The surface that the binder covers in this cyanobacterial cyclic nucleotide-binding domain-containing protein is mostly helical, with a short stretch of loop alongside and a mix of nonpolar and charged side chains. All structures and binding effects described here are predicted by computation, and none is measured in a laboratory.

Target sequence: MLTSVERLLFIRAVPIFRELRDDFLVRLASVMDELSFPNSHSIFTEGQEGRSLYIVVSGKVRVHLADRELARLEQGACFGEMSLFDAEPRSASVTTLETCECLMLTQMQLYDAIDETPDIAINIIRLLSRRIRELNQKLNARENNMATTKVAEFR

The starting design, a three-helix minibinder of 68 residues: SIQRALKLLAEIEDLLENDDDEESNAKIADLSIEAESILASLGKKAQAVGAEKSKDPEVKYQFVQQLV

Backbone model:
């Protein structure tokens, strides 16, 4: 059983929540479920419907497509977060490599929190807007590098 | 919706990672414009609801519906 402080530390592993106000994070952390999975357990499989995210509290999982390993995730890592919002099936499978403890937040739990405290949604929207600006900066840097390369070639 | 904006962000990130040509850059710019427009509209609606400080279930329901 995690303390409220421990839950707050873990929930900040979710990128869209990392910079949320502490009082909003307390609300979200309080509704999350603690789950325990045995070794070699399939948490979810590619193509399944699912609208929840997970945070690894302890243990290790592998992210894979059939037998092809894409990543290994351990304590503090978050997975499944994009499926929380979109209508698409799971894009990969996640299977435990040992006994794991996870925190889970469902879409329903998130929407219930937003329904009670709409300012959570305002904060999320502002954070997403900042993320878009960061991606535009990456695009501009990429385009400037292409222009710089073309100039160097003419010299 | 927030779902649409998140899908656009994921597509932008994929294009930035996997492609680096004029076509992919133009697509990223178009997707970014759409995502910014969606988030700006949602931000105005969310701010209006928050400013009301309303506990009215109908107001909350309408706002949540626009997020999904």
């Amino acid at each position: 059983m995690l303390t409220s402080v421990e839950r707050l530390l873990f929930i900040r592993a979710v990128p869209i929540f990392r910079e949320l106000r502490d009082d909003f994070l307390v609300r979200l952390a309080s509704v999350m479920d603690e789950l325990s999975f045995p070794n070699s357990h399939s948490i979810f499989t590619e193509g399944q419907e699912g609208r929840s995210l997970y945070i690894v509290v302890s243990g290790k999982v592998r992210v894979h497509l059939a037998d092809r390993e894409l990543a290994r995730l351990e304590q503090g890592a978050c997975f499944g977060e994009m499926s929380l919002f979109d209508a698409e099936p799971r894009s990969a499978s996640v299977t435990t490599l040992e006994t794991c403890e996870c925190l889970m937040l469902t879409q329903m739990q998130l929407y219930d929190a937003i329904d009670e405290t709409p300012d959570i949604a305002i904060n999320i929207i502002r954070l997403l807007s900042r993320r878009i600006r960061e991606l535009n900066q990456k695009l501009n840097a990429r385009e400037n590098n292409m222009a710089t390369t073309k100039v160097a070639e003419f010299r | 919706s927030i779902q649409r904006a998140l899908k656009l962000l994921a597509e932008i990130e994929d294009l930035l990672e996997n492609d680096d040509d004029e076509e992919s850059n133009a697509k990223i710019a178009d997707l970014s414009i759409e995502a910014e427009s969606i988030l700006a509209s949602l931000g105005k609606k969310a701010q209006a609801v928050g400013a009301e400080k309303s506990k009215d279930p109908e107001v909350k329901y309408q706002f949540v519906q626009q997020l999904v």

Each round makes one or more substitutions in the reference, meaning the best design so far. The starting design is the first reference, and it has no reliably modelled position on the target.

Round 1 tries L16→K + K60→A + Y61→F, and predicted binding is reduced. The binder's first helix trades a leucine for a positive charge, while its third loses a charge and a hydroxyl group. Neither design docks convincingly, so no particular contact can account for the decline.

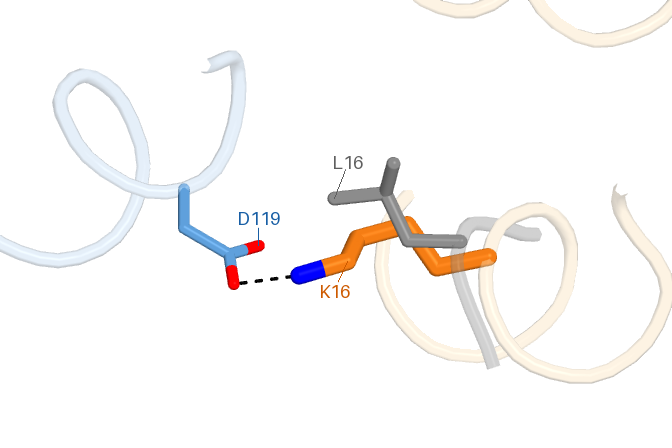
L16→K near target D119, with the old binder laid onto the new pose, the old side chain in gray, the new one in orange and the target in blue. In every panel, a dashed line is a polar contact in that particular model; the text goes by what most predictions agree on, which may be fewer bonds.

With L6→F + L9→V + E36→S + K55→P, round 2 leaves predicted binding essentially unchanged. A defined pose does emerge: binder F6 rests against target F85, I124 and L128, and V9 against I132. Binder S36 only grazes I132, and P55, in a loop, has no lasting partner. The first helix finds a nonpolar patch, but the variant does not displace the reference.

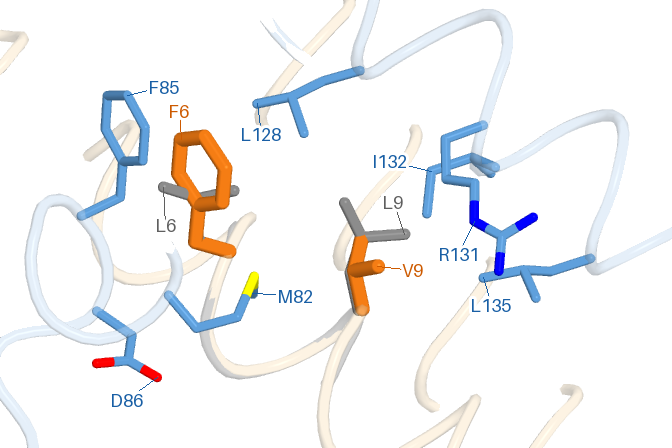
L6→F + L9→V with target F85, L128, I132 and their neighbors.

Q3→M + K60→N, in round 3, performs on a par with the reference in silico. Methionine replaces an amide near the start of the first helix, and asparagine removes a charge from the third. The binder's placement stays uncertain, so this says little about what either position prefers.

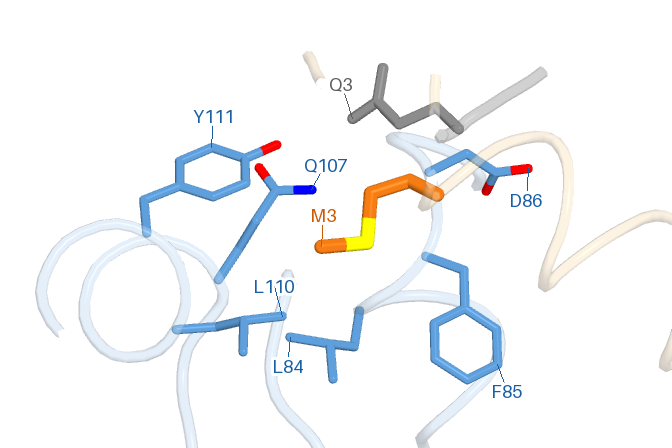
Q3→M with target F85, D86, Y111 and surrounding residues.

Predicted binding is reduced in round 4 by L9→H + L15→D + S24→D + K60→N. Two leucines of the first helix become polar, and the binder's net charge grows more negative. Losing nonpolar surface could be the cost, but without a trustworthy pose this remains a guess.

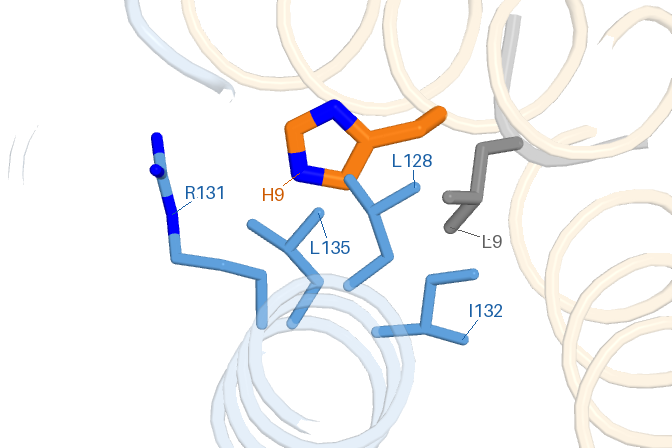
L9→H with target L128, R131, I132 and L135.

Round 5 brings N25→F + V49→I, which underperforms in silico. Both substitutions add hydrophobic bulk to the second helix, one near each end. The binder still fails to settle on the target, and there are no dependable contacts to explain the result.

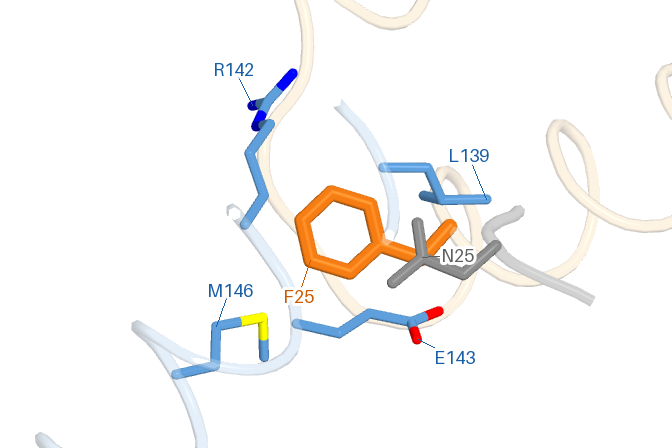
N25→F with target L139, R142, E143 and M146.

A35→I stands alone in round 6, and predicted binding is reduced. A small, helix-favoring residue in the middle of the second helix becomes larger and branched. It may crowd its neighbors, although the docking is too uncertain to show this. The starting design remains the reference.

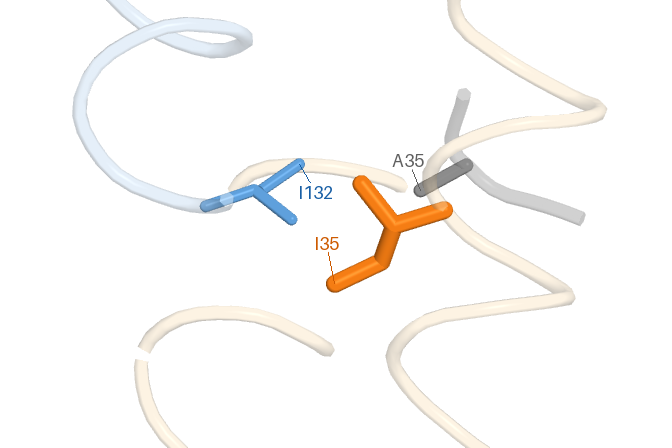
A35→I beside target I132.

In round 7, L9→I outperforms the starting design in silico and becomes the reference. The binder now takes a defined pose, with I9 nestled against target L128 and I132. Leucine and isoleucine are the same size, but isoleucine branches closer to the backbone, a shape that may fit this nonpolar patch better. Valine branches in the same way and also reached I132 in round 2, though among other substitutions and with no net gain.

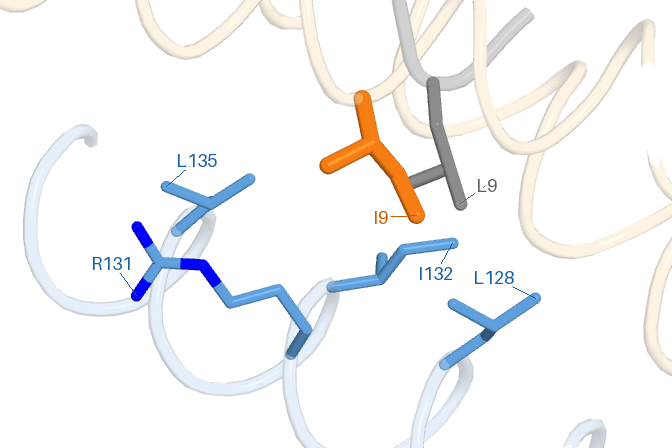
L9→I with target L128, R131, I132 and L135.

S24→Y + E36→N follows in round 8, and predicted binding is sharply reduced. In the reference, binder S24 hydrogen-bonds to target R142, while E36 lies against I132 and hydrogen-bonds to N136. The variant loses its defined pose altogether. Tyrosine may be too large for the serine's place, and asparagine may be too short to do the glutamate's work, but the two effects cannot be separated.

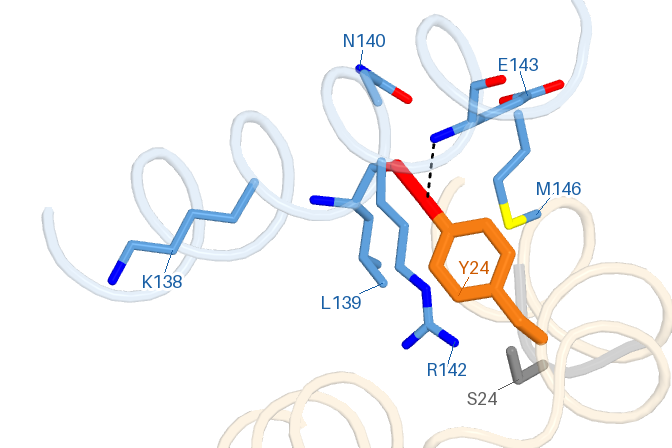
S24→Y with target L139, R142, E143 and nearby residues.

Round 9 tests I12→D, which underperforms by a wide margin in silico. Binder I12, in the first helix, normally makes a hydrophobic contact with target L135. With aspartate there, the binder can no longer be placed reliably. The likely reason is that a carboxylate gives up favorable contact with water and gets nothing back from a leucine.

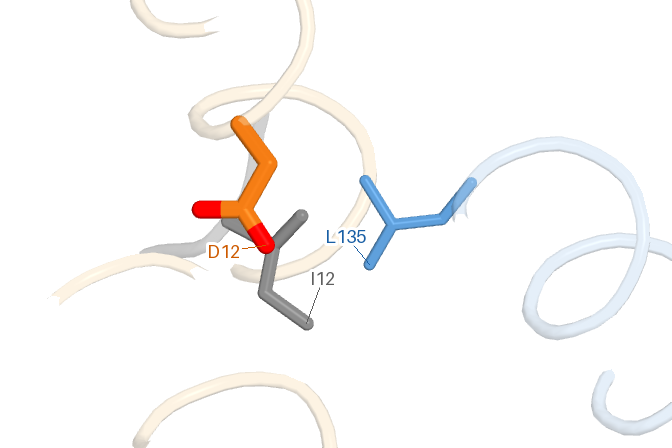
I12→D beside target L135.

For G50→A + V64→I in round 10, predicted binding is improved, and both substitutions carry forward. Binder G50, late in the second helix, had no consistent contact, whereas alanine brushes target P118, D119 and I122. In the third helix, I64 keeps the valine's partners, Y111 and D115, with a slightly larger side chain. Closer filling of the interface may help, as may alanine's greater preference for a helix.

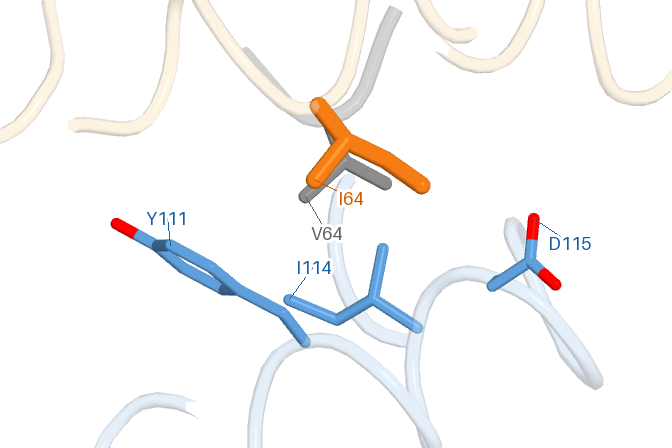
V64→I with target Y111, I114 and D115.

The round 11 variant, L42→N + K53→R + F63→M, outperforms the reference in silico and replaces it. Binder N42 stays against target I125, as the leucine did. R53 in the loop, like the lysine before it, has no steady partner, and M63 gives up the phenylalanine's contact with A121. These changes do not explain the gain by themselves. Elsewhere, however, binder I2 now meets I125 and Y61 meets M108 and Y111, which suggests a favorable shift in how the helices sit.

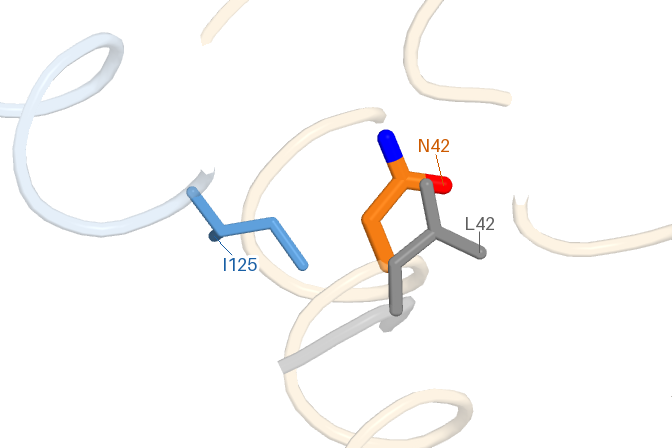
L42→N beside target I125.

Round 12 introduces S24→D + A29→D, and predicted binding is greatly reduced. Binder position 24 loses its hydrogen bond to target R142, and the aspartate forms no salt bridge in its place. Position 29, where alanine lightly touched L139, now holds a negative charge close to target E143. The lost bond and the repulsion probably outweigh new contacts from binder D20 to M146 and from L39 to I132.

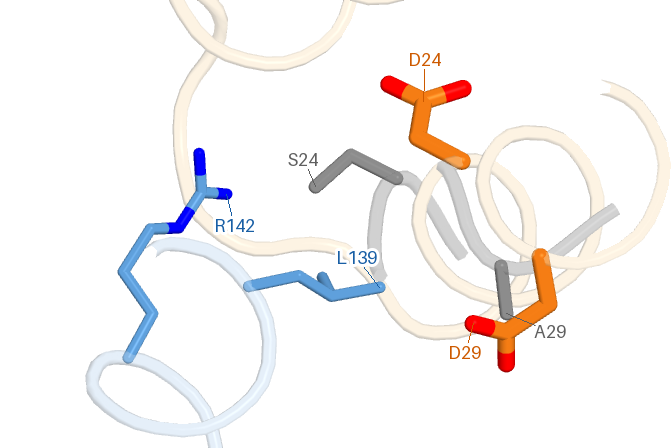
S24→D + A29→D with target L139 and R142.

L6→K + D19→A, in round 13, underperforms heavily in silico. Binder L6 sits among target I16, F85 and L128, and lysine retains only L128. In the loop, A19 keeps the backbone hydrogen bond to R142, and binder L39 again picks up I132. Position 6 is therefore the likelier culprit, though it is not tested alone: its nonpolar surroundings accommodated phenylalanine in round 2 but offer little to a charge.

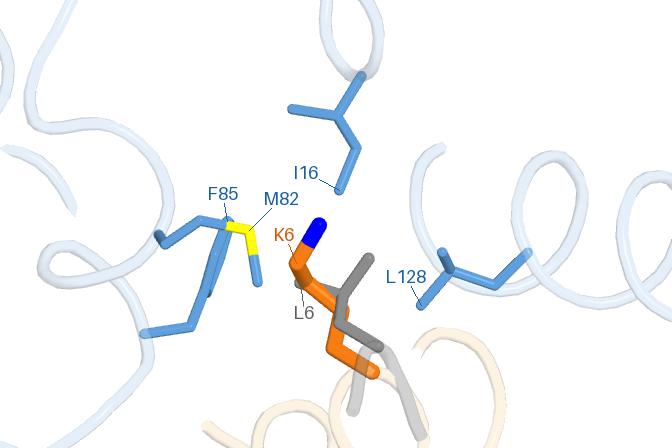
L6→K with target I16, M82, F85 and L128.

Predicted binding is reduced in round 14 with L15→M + I28→L. Binder M15 preserves the leucine's backbone hydrogen bond to target R142, L28 lies against L139 as the isoleucine did, and L39 once more gains I132. The contacts do not reveal why these conservative substitutions fare worse.

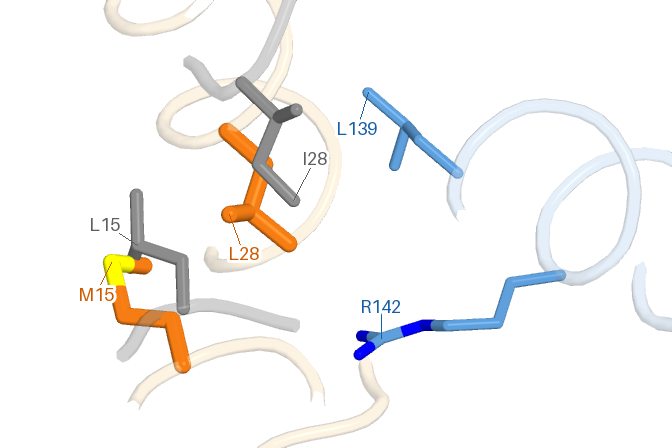
L15→M + I28→L with target L139 and R142.

Round 15 pairs V49→M + K60→R, and predicted binding is improved, making this the reference. Binder M49 keeps the valine's contact with target P118. R60 retains the lysine's salt bridge to D115 but not its hydrogen bond to that residue's backbone. Binder R53, carried over from round 11, now supplies such a bond and a salt bridge of its own, while E22 reaches M146. Surrounding D115 with arginines plausibly helps, though neither substitution can be credited separately.

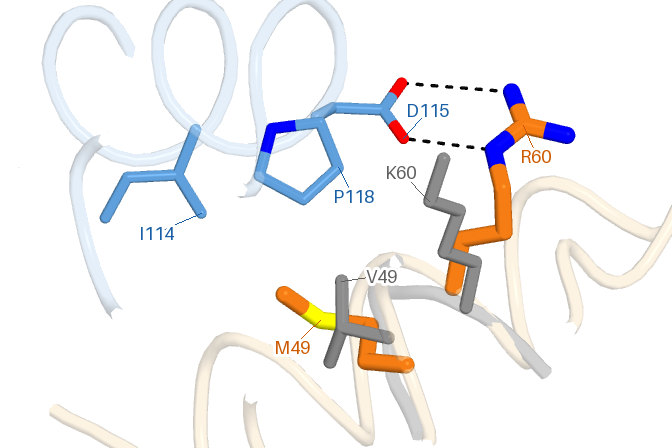
V49→M + K60→R with target I114, D115 and P118.

In round 16, G43→L leaves predicted binding about unchanged, and the reference stays. Leucine in the second helix makes a fuller contact with target I125, which the glycine only skimmed. At the same time, binder M49 and R53 lose touch with P118, so the local gain appears to be offset farther along the chain.

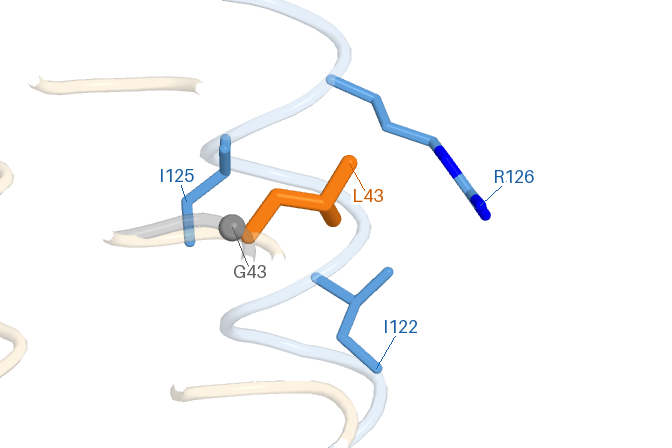
G43→L with target I122, I125 and R126.

E11→Q + L16→H + G43→L + L67→V, in round 17, outperforms the reference in silico, and all four substitutions are kept. Binder H16 preserves the leucine's contacts with target L135 and K138 and its backbone hydrogen bond to R142. It gives up side-chain contact with R142 but adds L139 and a hydrogen bond to the backbone of L135.

Binder L43 again covers I125, Q11 stays as unengaged as the glutamate was, and V67, like the leucine, only brushes A121 and I125. The salt bridge from binder K7 to D86 and the contact from E22 to M146 disappear. Since G43→L was neutral alone, the histidine is an attractive explanation, its ring offering both a flat surface and a hydrogen bond, but its effect is not isolated.

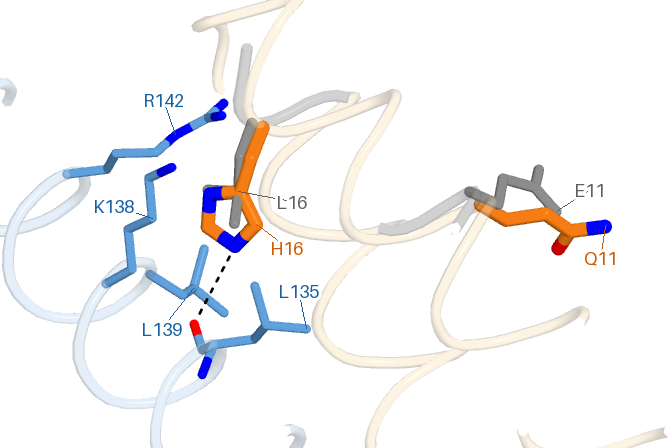
L16→H + E11→Q with target L135, K138, L139 and R142.

This design is the best overall. It has a confidently modelled interface and far outperforms the starting design in silico, combining the substitutions of rounds 7, 10, 11, 15 and 17.

Final sequence: SIQRALKLIAQIEDLHENDDDEESNAKIADLSIEAESILASNLKKAQAMAAERSKDPEVRYQMIQQVV

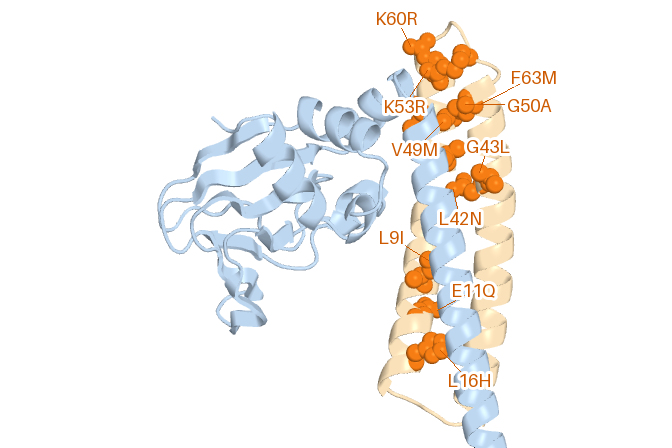
The final complex, with the target in pale blue, the binder in pale orange and the side chains that differ from the start as orange spheres.

For this target, the predictions favor a hydrophobic face on the binder's first helix. I2 and L6 cover the patch around target F85, I9 meets L128 and I132, and I12 meets L135. The clearest evidence concerns position 9, where isoleucine is preferred to leucine, and position 12, where aspartate is very costly. The second helix extends this cover with I28 on L139, a small A35 on I132, L39 on L128 and M49 on I114 and P118. In the third helix, Y61 and I64 lie against Y111.

Around that core, the predictions favor polar groups with well-placed partners. Binder S24 and N25 hydrogen-bond to target R142, S32 and E36 to N136, and H16 to the backbone of L135. Binder E13 pairs with R131 and E22 with K150, while arginines at 53 and 60 engage D115.

The modelled results argue against charges at binder positions 6 and 12, a bulky or acidic replacement for S24, and an acid at position 29 facing target E143, although most of these were tried only in combination. Added hydrophobic bulk is no guarantee of better predicted binding either: it needs to fit the surface without disturbing the contacts already there.